User: The target is the Bacillaceae cell division protein DivIVA: MKYFTVEEANQLLPVIIRELEALQQLQLSFVKFYDQLEKLRLSDNPPDEDFFVLESKLDFMEMEAQSYIHNIHAFGAELKDIHAGLVDFPAMIENEEVLLCWRQGEPAITHYHGIEEGYTNRKSLEN

The starting antibody Fv is: VH: QVQLVQSGAEVKKPGASVKVSCKAFGYTFTSHRIHWVRQAPGQGLEWVGWIKPNSGDTNYAQKFQGRVTMTRDTSISTAYMELSRLRSDDTAVYYCARSKSQFLPMDIWGQGTMVTVSS VL: DIQMTQSPSSVSASVGDRVTIACRASESIGEALNWYQQRPGKAPQLLIYAASKLQSGVPSRFSGSGSGTDFTLTINSLQPEDFATYYCQQNDLGTSTFGGGTKLEIK

The predicted pose of the binder on its target:
């Protein structure tokens, strides 16, 4: 397991943001194409080919989404919430294992929490 | 028609294991994840985990990690859930359900399999 | 993990009534919220996905709303077949969590 300094984690944020934004766009697209598929089911006499095309598109998007998730994890970060953009980074503070906590929109990492805690319990890195 | 058909009711003693099956009809089995969800008598729904039938990849709820194993046999379009070291509070109806993606809902559910754990 | 809290746990109502059921997520999940209906002795059935979109075949008297942490299911002009238990469920990140359920009983 890799433990990050605040500086190391901050250096990864631009790459993490790119992967996260791509994943967020896919999340919206999943709902869009599923909605189209459901509307097609309501239509009179829908062609089987239209169902196959939509289902195949969703299959490909699932593979893309897994790739973006994999990339975030491969850097050693932990994706905690796609929509809110919550990403944690393993770290050691005063010989205790903690998670540096970043929320999308924050310009840098300024908070952390315990392994068993989450965003709502996070503490400032600054006194 | 798209449906999921589950194996029949099971009665087990504490400490035993149970394996429930879920057979898919009317769609390409490997195109959807199979979730397992349980419901104790008079209680709500509790997610157990999912399996991706194509790859065999699984994701289990933390509560069940180490006790549950999800497998599949793609040649017969069947998913399985095995729960070990059974306790009386594992008594529940176990449902399988499919979803196209982890970001999409469970659109088709099996009929459920009652598992009773009693001494 | 994201916790889902439903309220009320039960509600009594009459045919023709309007009923609203609430669901709250412990963290923001955007619109990654689904609603299921479970009639007694039956498997759950998908009712609403993505907070507000009706599954095919679901009557228009059902509607969902909300985003972030607070969601509602509304049933306009209750019918006899609507007396069931309703569950919310989140699916924002690879895992799934159900609310505790709301039982809708005939008055």
């Amino acid at each position: 397991m890799k433990y990050f300094t605040v500086e190391e984690a901050n250096q990864l944020l631009p790459v993490i943001i790119r992967e996260l934004e791509a994943l967020q766009q896919l999340q919206l697209s999943f709902v869009k194409f599923y909605d189209q598929l459901e509307k097609l089911r309501l239509s009179d006499n829908p062609p089987d080919e239209d169902f196959f095309v939509l289902e195949s598109k969703l299959d490909f998007m699932e593979m893309e989404a897994q790739s973006y998730i994999h990339n975030i994890h491969a850097f050693g970060a932990e994706l905690k919430d796609i929509h809110a953009g919550l990403v944690d980074f393993p770290a050691m503070i005063e010989n205790e294992e903690v998670l540096l906590c970043w929320r999308q929109g924050e310009p840098a990492i300024t908070h952390y929490h315990g392994i068993e805690e989450g965003y709502t319990n996070r503490k400032s890195l600054e006194n | 028609q798209v449906q999921l058909v589950q194996s029949g009711a099971e009665v087990k003693k504490p400490g035993a294991s149970v394996k429930v099956s879920c057979k898919a009809f009317g769609y390409t089995f490997t195109s959807h994840r199979i979730h397992w969800v349980r419901q104790a008598p008079g209680q709500g729904l509790e997610w157990v985990g999912w399996i991706k039938p194509n790859s065999g990849d699984t994701n289990y709820a933390q509560k069940f990690q180490g006790r549950v194993t999800m497998t599949r046999d793609t040649s017969i379009s069947t998913a399985y859930m095995e729960l070990s070291r059974l306790r009386s509070d594992d008594t529940a109806v176990y449902y399988c359900a499919r979803s196209k993606s982890q970001f999409l809902p469970m659109d088709i559910w099996g009929q459920g399999t009652m598992v009773t754990v009693s001494s | 993990d994201i916790q889902m809290t439903q309220s009320p746990s039960s509600v009594s109502a009459s045919v023709g009534d309007r009923v609203t059921i609430a669901c709250r997520a412990s963290e923001s999940i955007g619109e990654a919220l689904n609603w299921y209906q479970q009639r007694p002795g039956k498997a759950p059935q998908l009712l609403i996905y993505a907070a507000s979109k009706l599954q095919s075949g679901v009557p228009s008297r059902f509607s969902g709303s909300g985003s972030g942490t607070d969601f509602t299911l509304t049933i306009n002009s209750l019918q006899p077949e609507d007396f069931a238990t309703y569950y919310c469920q989140q699916n924002d990140l690879g895992t799934s969590t159900f609310g505790g359920g709301t039982k809708l009983e005939i008055k």

Where do they meet?

Reply: All structures and binding effects here are predicted by a model, and none is an experimental finding. Numbering is sequential along each chain; binder residues carry VH or VL, and unprefixed residues are the target's.

CDR-H3 lies against helical F30 and Y34, with VH K100 and VH R33 forming salt bridges to D59 and E62, respectively. CDR-L2 meets V31, Y34 and E38, while CDR-L3 reaches Q27 and the stretch from L79 to H83. Each candidate is built on and compared with the reference, the best design so far.

User: What comes of VH K52R with VL L93Y?

Reply: The pair is predicted to boost binding, and both edits enter the reference. VH position 52 trades a glancing contact with Q66 for a salt bridge to E62. VL Y93 keeps L79 and I82 and reaches I69 instead of K80, while VH Q102 loses its hydrogen bond to Q66. Charge pairing or broader hydrophobic cover could help, but neither edit is isolated.

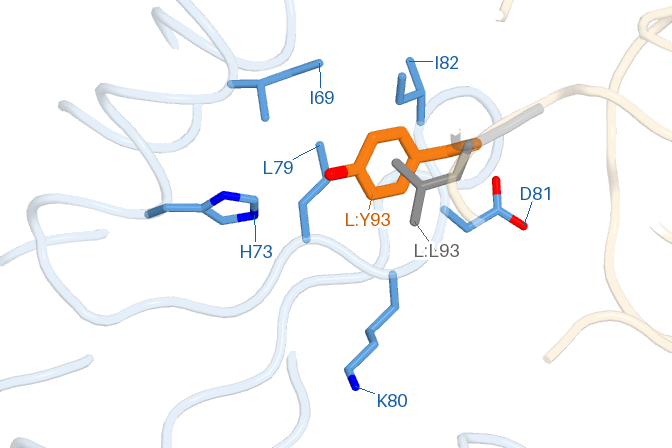
VL L93Y near I69, L79 and I82, with the old side chain gray, the new one orange and target residues blue. Throughout, dashed lines are the polar contacts of just the one model drawn; a bond that most other predictions lack is treated as absent in the text.

User: And VL D92R?

Reply: It is predicted to diminish binding sharply, so the reference stands. The aspartate hydrogen-bonds to Q27 and the backbone of I82 and H83; arginine only rests against D81. Those bonds seem to outweigh any relief from having two acids close together.

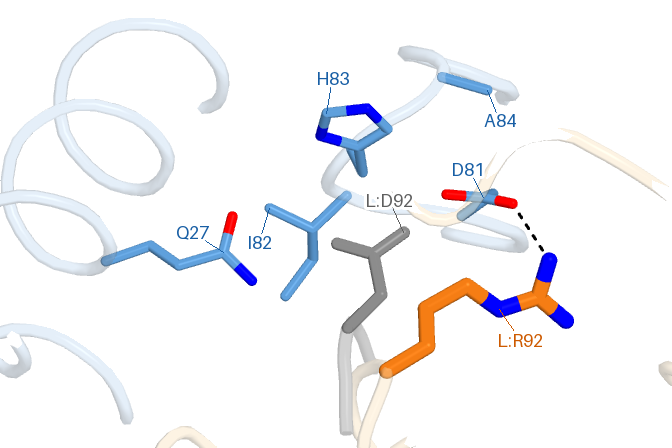
VL D92R beside Q27, D81, I82 and H83.

User: How does VH S101D fare?

Reply: Predicted binding is greatly diminished, and the edit is dropped. Aspartate keeps the serine's contact with F30 but presses a negative charge against E62, which probably repels it. The salt bridge from VL K53 to D35 also disappears.

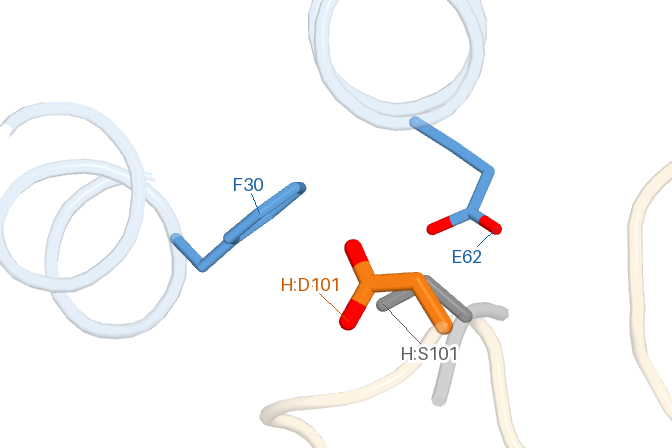
VH S101D beside F30 and E62.

User: What about VH K100Q plus VL D92P?

Reply: This candidate is predicted to diminish binding severely and is set aside. VH Q100 still meets L58 but loses the salt bridge to D59. VL P92 holds no stable contact, giving up the bonds to Q27, I82 and H83. Either loss could contribute.

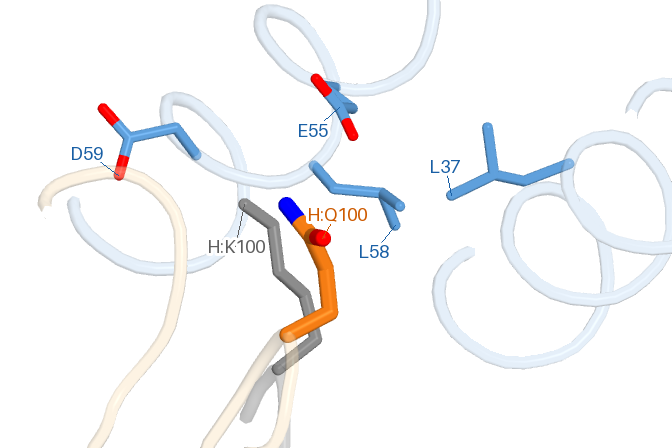
VH K100Q near E55, L58 and D59.

User: And VL D92L alone?

Reply: Leucine is predicted to diminish binding greatly, so aspartate stays. It still touches H83, but its side chain cannot hydrogen-bond, suggesting that filling this space is not enough.

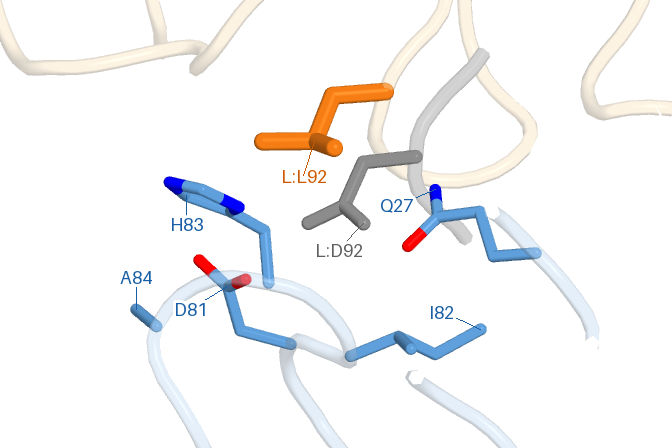
VL D92L among Q27, I82 and H83.

User: What does VL Y93W do?

Reply: It is predicted to diminish binding, and tyrosine remains. Both rings contact I69, L79 and I82, so these contacts do not explain the difference. Neighboring VL D92 loses a backbone hydrogen bond to Q27, perhaps because the larger ring shifts the loop.

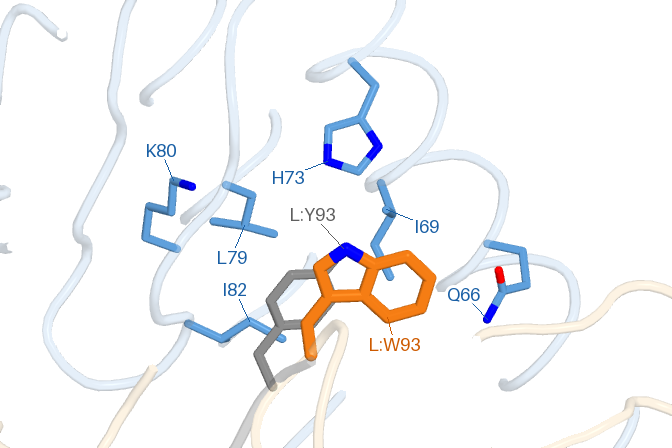
VL Y93W against I69, L79 and I82.

User: How about VH S31I with VL D92I?

Reply: Together they are predicted to diminish binding steeply; neither is kept. VH I31 lies against E55 and D59, where serine only grazes D59, but VL I92 merely skims the aspartate's hydrogen-bond partners. VH K100 also loses its bridge to D59, while VH R52 switches from E62 to D59. The result resembles the other VL D92 replacements, leaving the effect of VH S31I unknown.

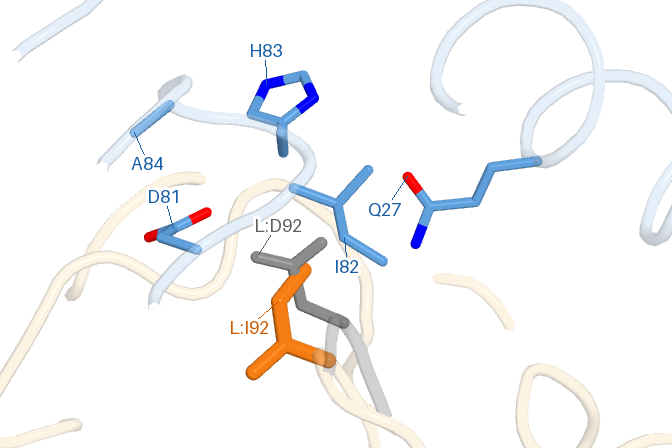
VL D92I near Q27, I82 and H83.

User: And VL S28T?

Reply: Predicted binding is essentially unchanged, and the reference keeps serine. Serine brushes D81, H83, A84 and R103; threonine settles against A84, apparently adding little.

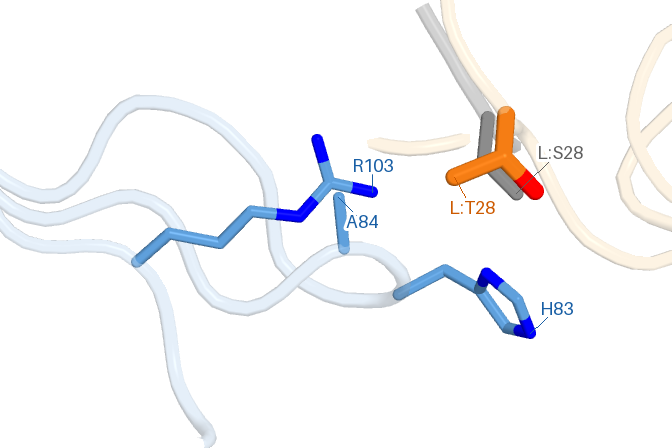
VL S28T beside H83, A84 and R103.

User: What follows from VL E27D and VL Y93R?

Reply: The combination is predicted to diminish binding strongly and is discarded. The shorter VL D27 loses touch with L86 and Y119. VL R93 gains a salt bridge to D81 but leaves I69, L79 and I82, and VL D92 loses some hydrogen bonding. The new charge pair seems unable to offset these losses.

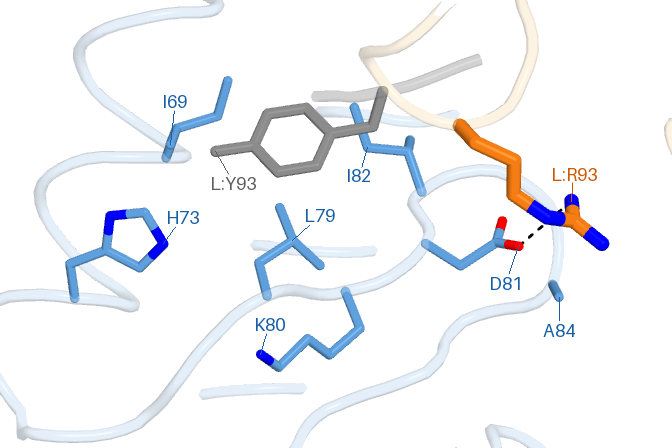
VL Y93R among I69, L79, D81 and I82.

User: What about VH F103Y with VH D107R?

Reply: Binding is predicted to diminish greatly, so the reference holds. VH Y103 retains Q27, F30 and I82 but loses L23. VH R107 gives up a hydrogen bond to Y34 and sits near positively charged R41. A hydroxyl in greasy surroundings, charge repulsion or both may be responsible.

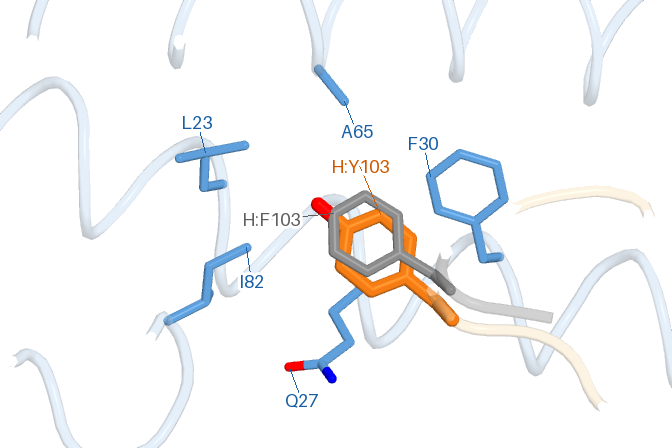
VH F103Y near L23, Q27, F30 and I82.

User: And VH R52E with VL I29V?

Reply: The prediction stays about level, and neither edit is adopted. VH E52 loses the salt bridge to E62, while VL position 29 grazes H83 either way. That bridge therefore looks dispensable.

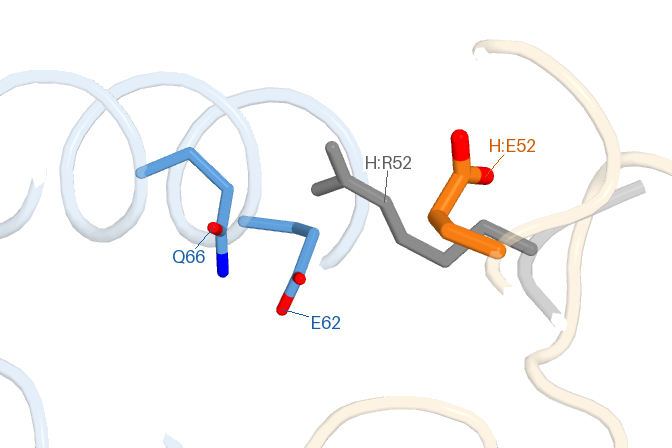
VH R52E beside E62 and Q66.

User: How do VH S101K and VL A50W fare?

Reply: They are predicted to diminish binding sharply and are left out. VH K101 keeps F30 and adds L58 and salt bridges to D59 and E62; VL W50 extends from V31 to Q27 and L28. However, VH K100 swaps its D59 bridge for E55, and VL K53 loses D35. The added bulk may displace existing interactions.

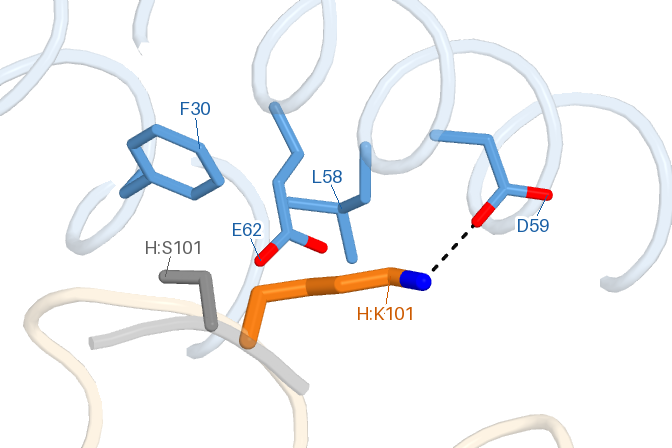
VH S101K among F30, L58, D59 and E62.

User: What does VH R33Y do?

Reply: It is predicted to boost binding and joins the reference. In place of arginine's salt bridge, tyrosine lies against E62 and hydrogen-bonds to both E62 and Q66. VH R52 loses its E62 bridge too, so a polar aromatic ring seems to suit this spot better than charge pairing alone.

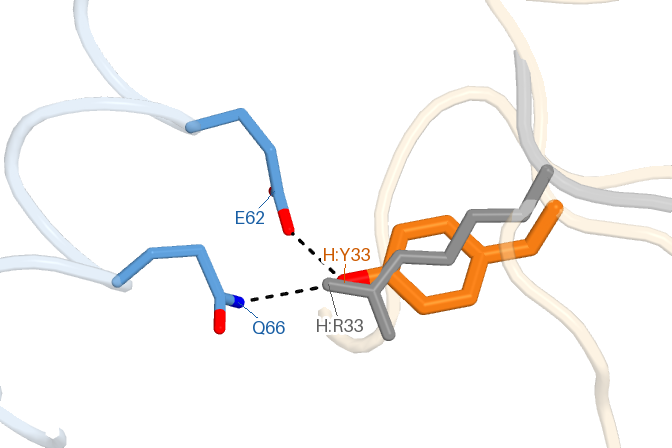
VH R33Y beside E62 and Q66.

User: And VL G30L?

Reply: This edit is predicted to diminish binding, so glycine stays. Its backbone hydrogen bond to H83 vanishes, as does the one from VL S28 to H83, and leucine finds no lasting contact. Glycine's size or flexibility probably lets the loop approach.

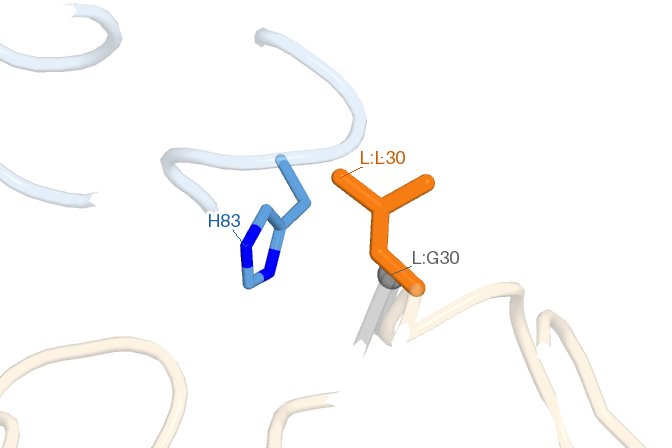
VL G30L near H83.

User: What if VH Q102I accompanies VL G30L?

Reply: Predicted binding is again diminished, leaving the reference intact. VH position 102 shifts from skimming E62, Q66 and I69 to skimming I82. CDR-L1 again loses its bonds to H83, and VL D92 loses those to Q27. VL G30L may suffice to explain the result.

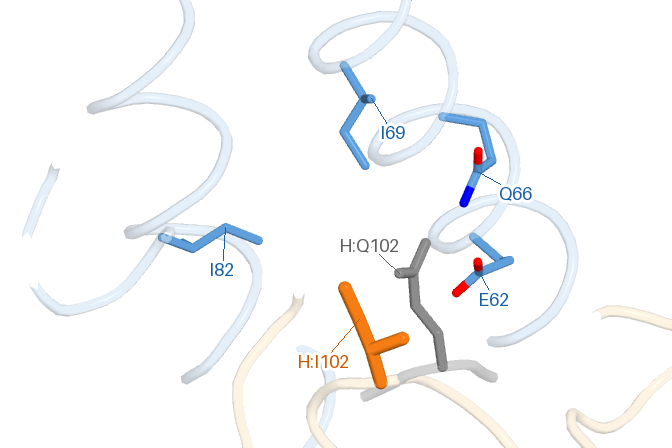
VH Q102I among E62, Q66, I69 and I82.

User: How about VH K100E with VL E27Y?

Reply: The pair is predicted to diminish binding and is not retained. VH E100 keeps L58 but faces D59 with a like charge. VL Y27 exchanges a salt bridge to R103 for a hydrogen bond to D81 and contact with A84 and L86. Repulsion is a plausible cause, though the edits cannot be separated.

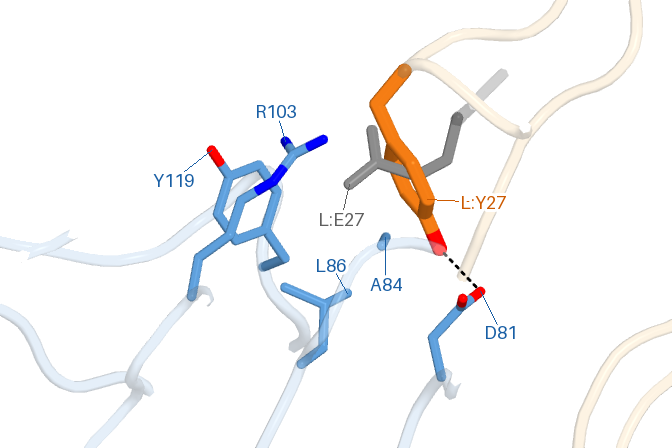
VL E27Y near D81, A84, L86 and R103.

User: And VH Y33K with VL Q55Y?

Reply: Little change in binding is predicted, so the reference stays. VH K33 only brushes E62, losing the bonds to E62 and Q66. VL Y55 touches E38 without glutamine's bonds to Y34 and E38. Possibly in compensation, VH R52 regains its E62 bridge and VH D107 bonds to Y34.

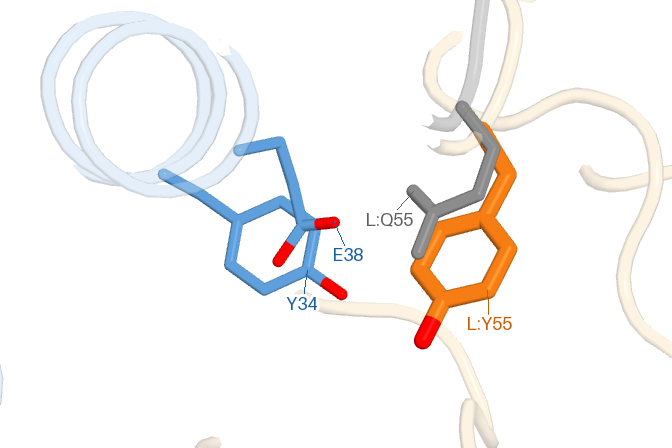
VL Q55Y beside Y34 and E38.

User: Which design is best overall?

Reply: The one carrying VH R33Y, VH K52R and VL L93Y: VH: QVQLVQSGAEVKKPGASVKVSCKAFGYTFTSHYIHWVRQAPGQGLEWVGWIRPNSGDTNYAQKFQGRVTMTRDTSISTAYMELSRLRSDDTAVYYCARSKSQFLPMDIWGQGTMVTVSS VL: DIQMTQSPSSVSASVGDRVTIACRASESIGEALNWYQQRPGKAPQLLIYAASKLQSGVPSRFSGSGSGTDFTLTINSLQPEDFATYYCQQNDYGTSTFGGGTKLEIK

Together these edits are predicted to boost binding greatly over the start, with moderate confidence in the modelled interface.

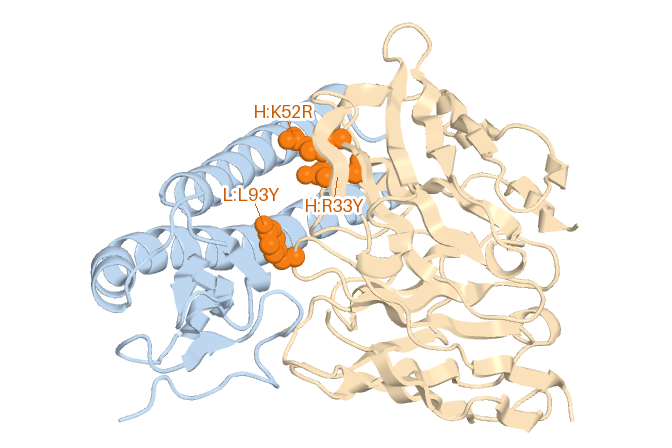
The whole final complex, with the target pale blue, the binder pale orange and side chains that differ from the start as orange spheres.

User: What does this target want from a binder?

Reply: The predictions favor a hydrophobic center bordered by hydrogen bonds. VH F103, VH L104 and VH P105 cover F30 and Y34, and tyrosine at VL 93 covers I69, L79 and I82. The clearest preference is aspartate at VL 92, bonding to Q27 and the H83 backbone. Also favored are tyrosine at VH 33 for E62 and Q66, glycine at VL 30 beside H83, and a small, neutral serine at VH 101. Lysine at VH 100 appears useful against D59, though it changes only in paired edits.

The predictions argue against replacing VL D92, enlarging VL G30 or VL Y93, putting charge at VH 101, and adding salt bridges at the expense of existing packing and hydrogen bonds.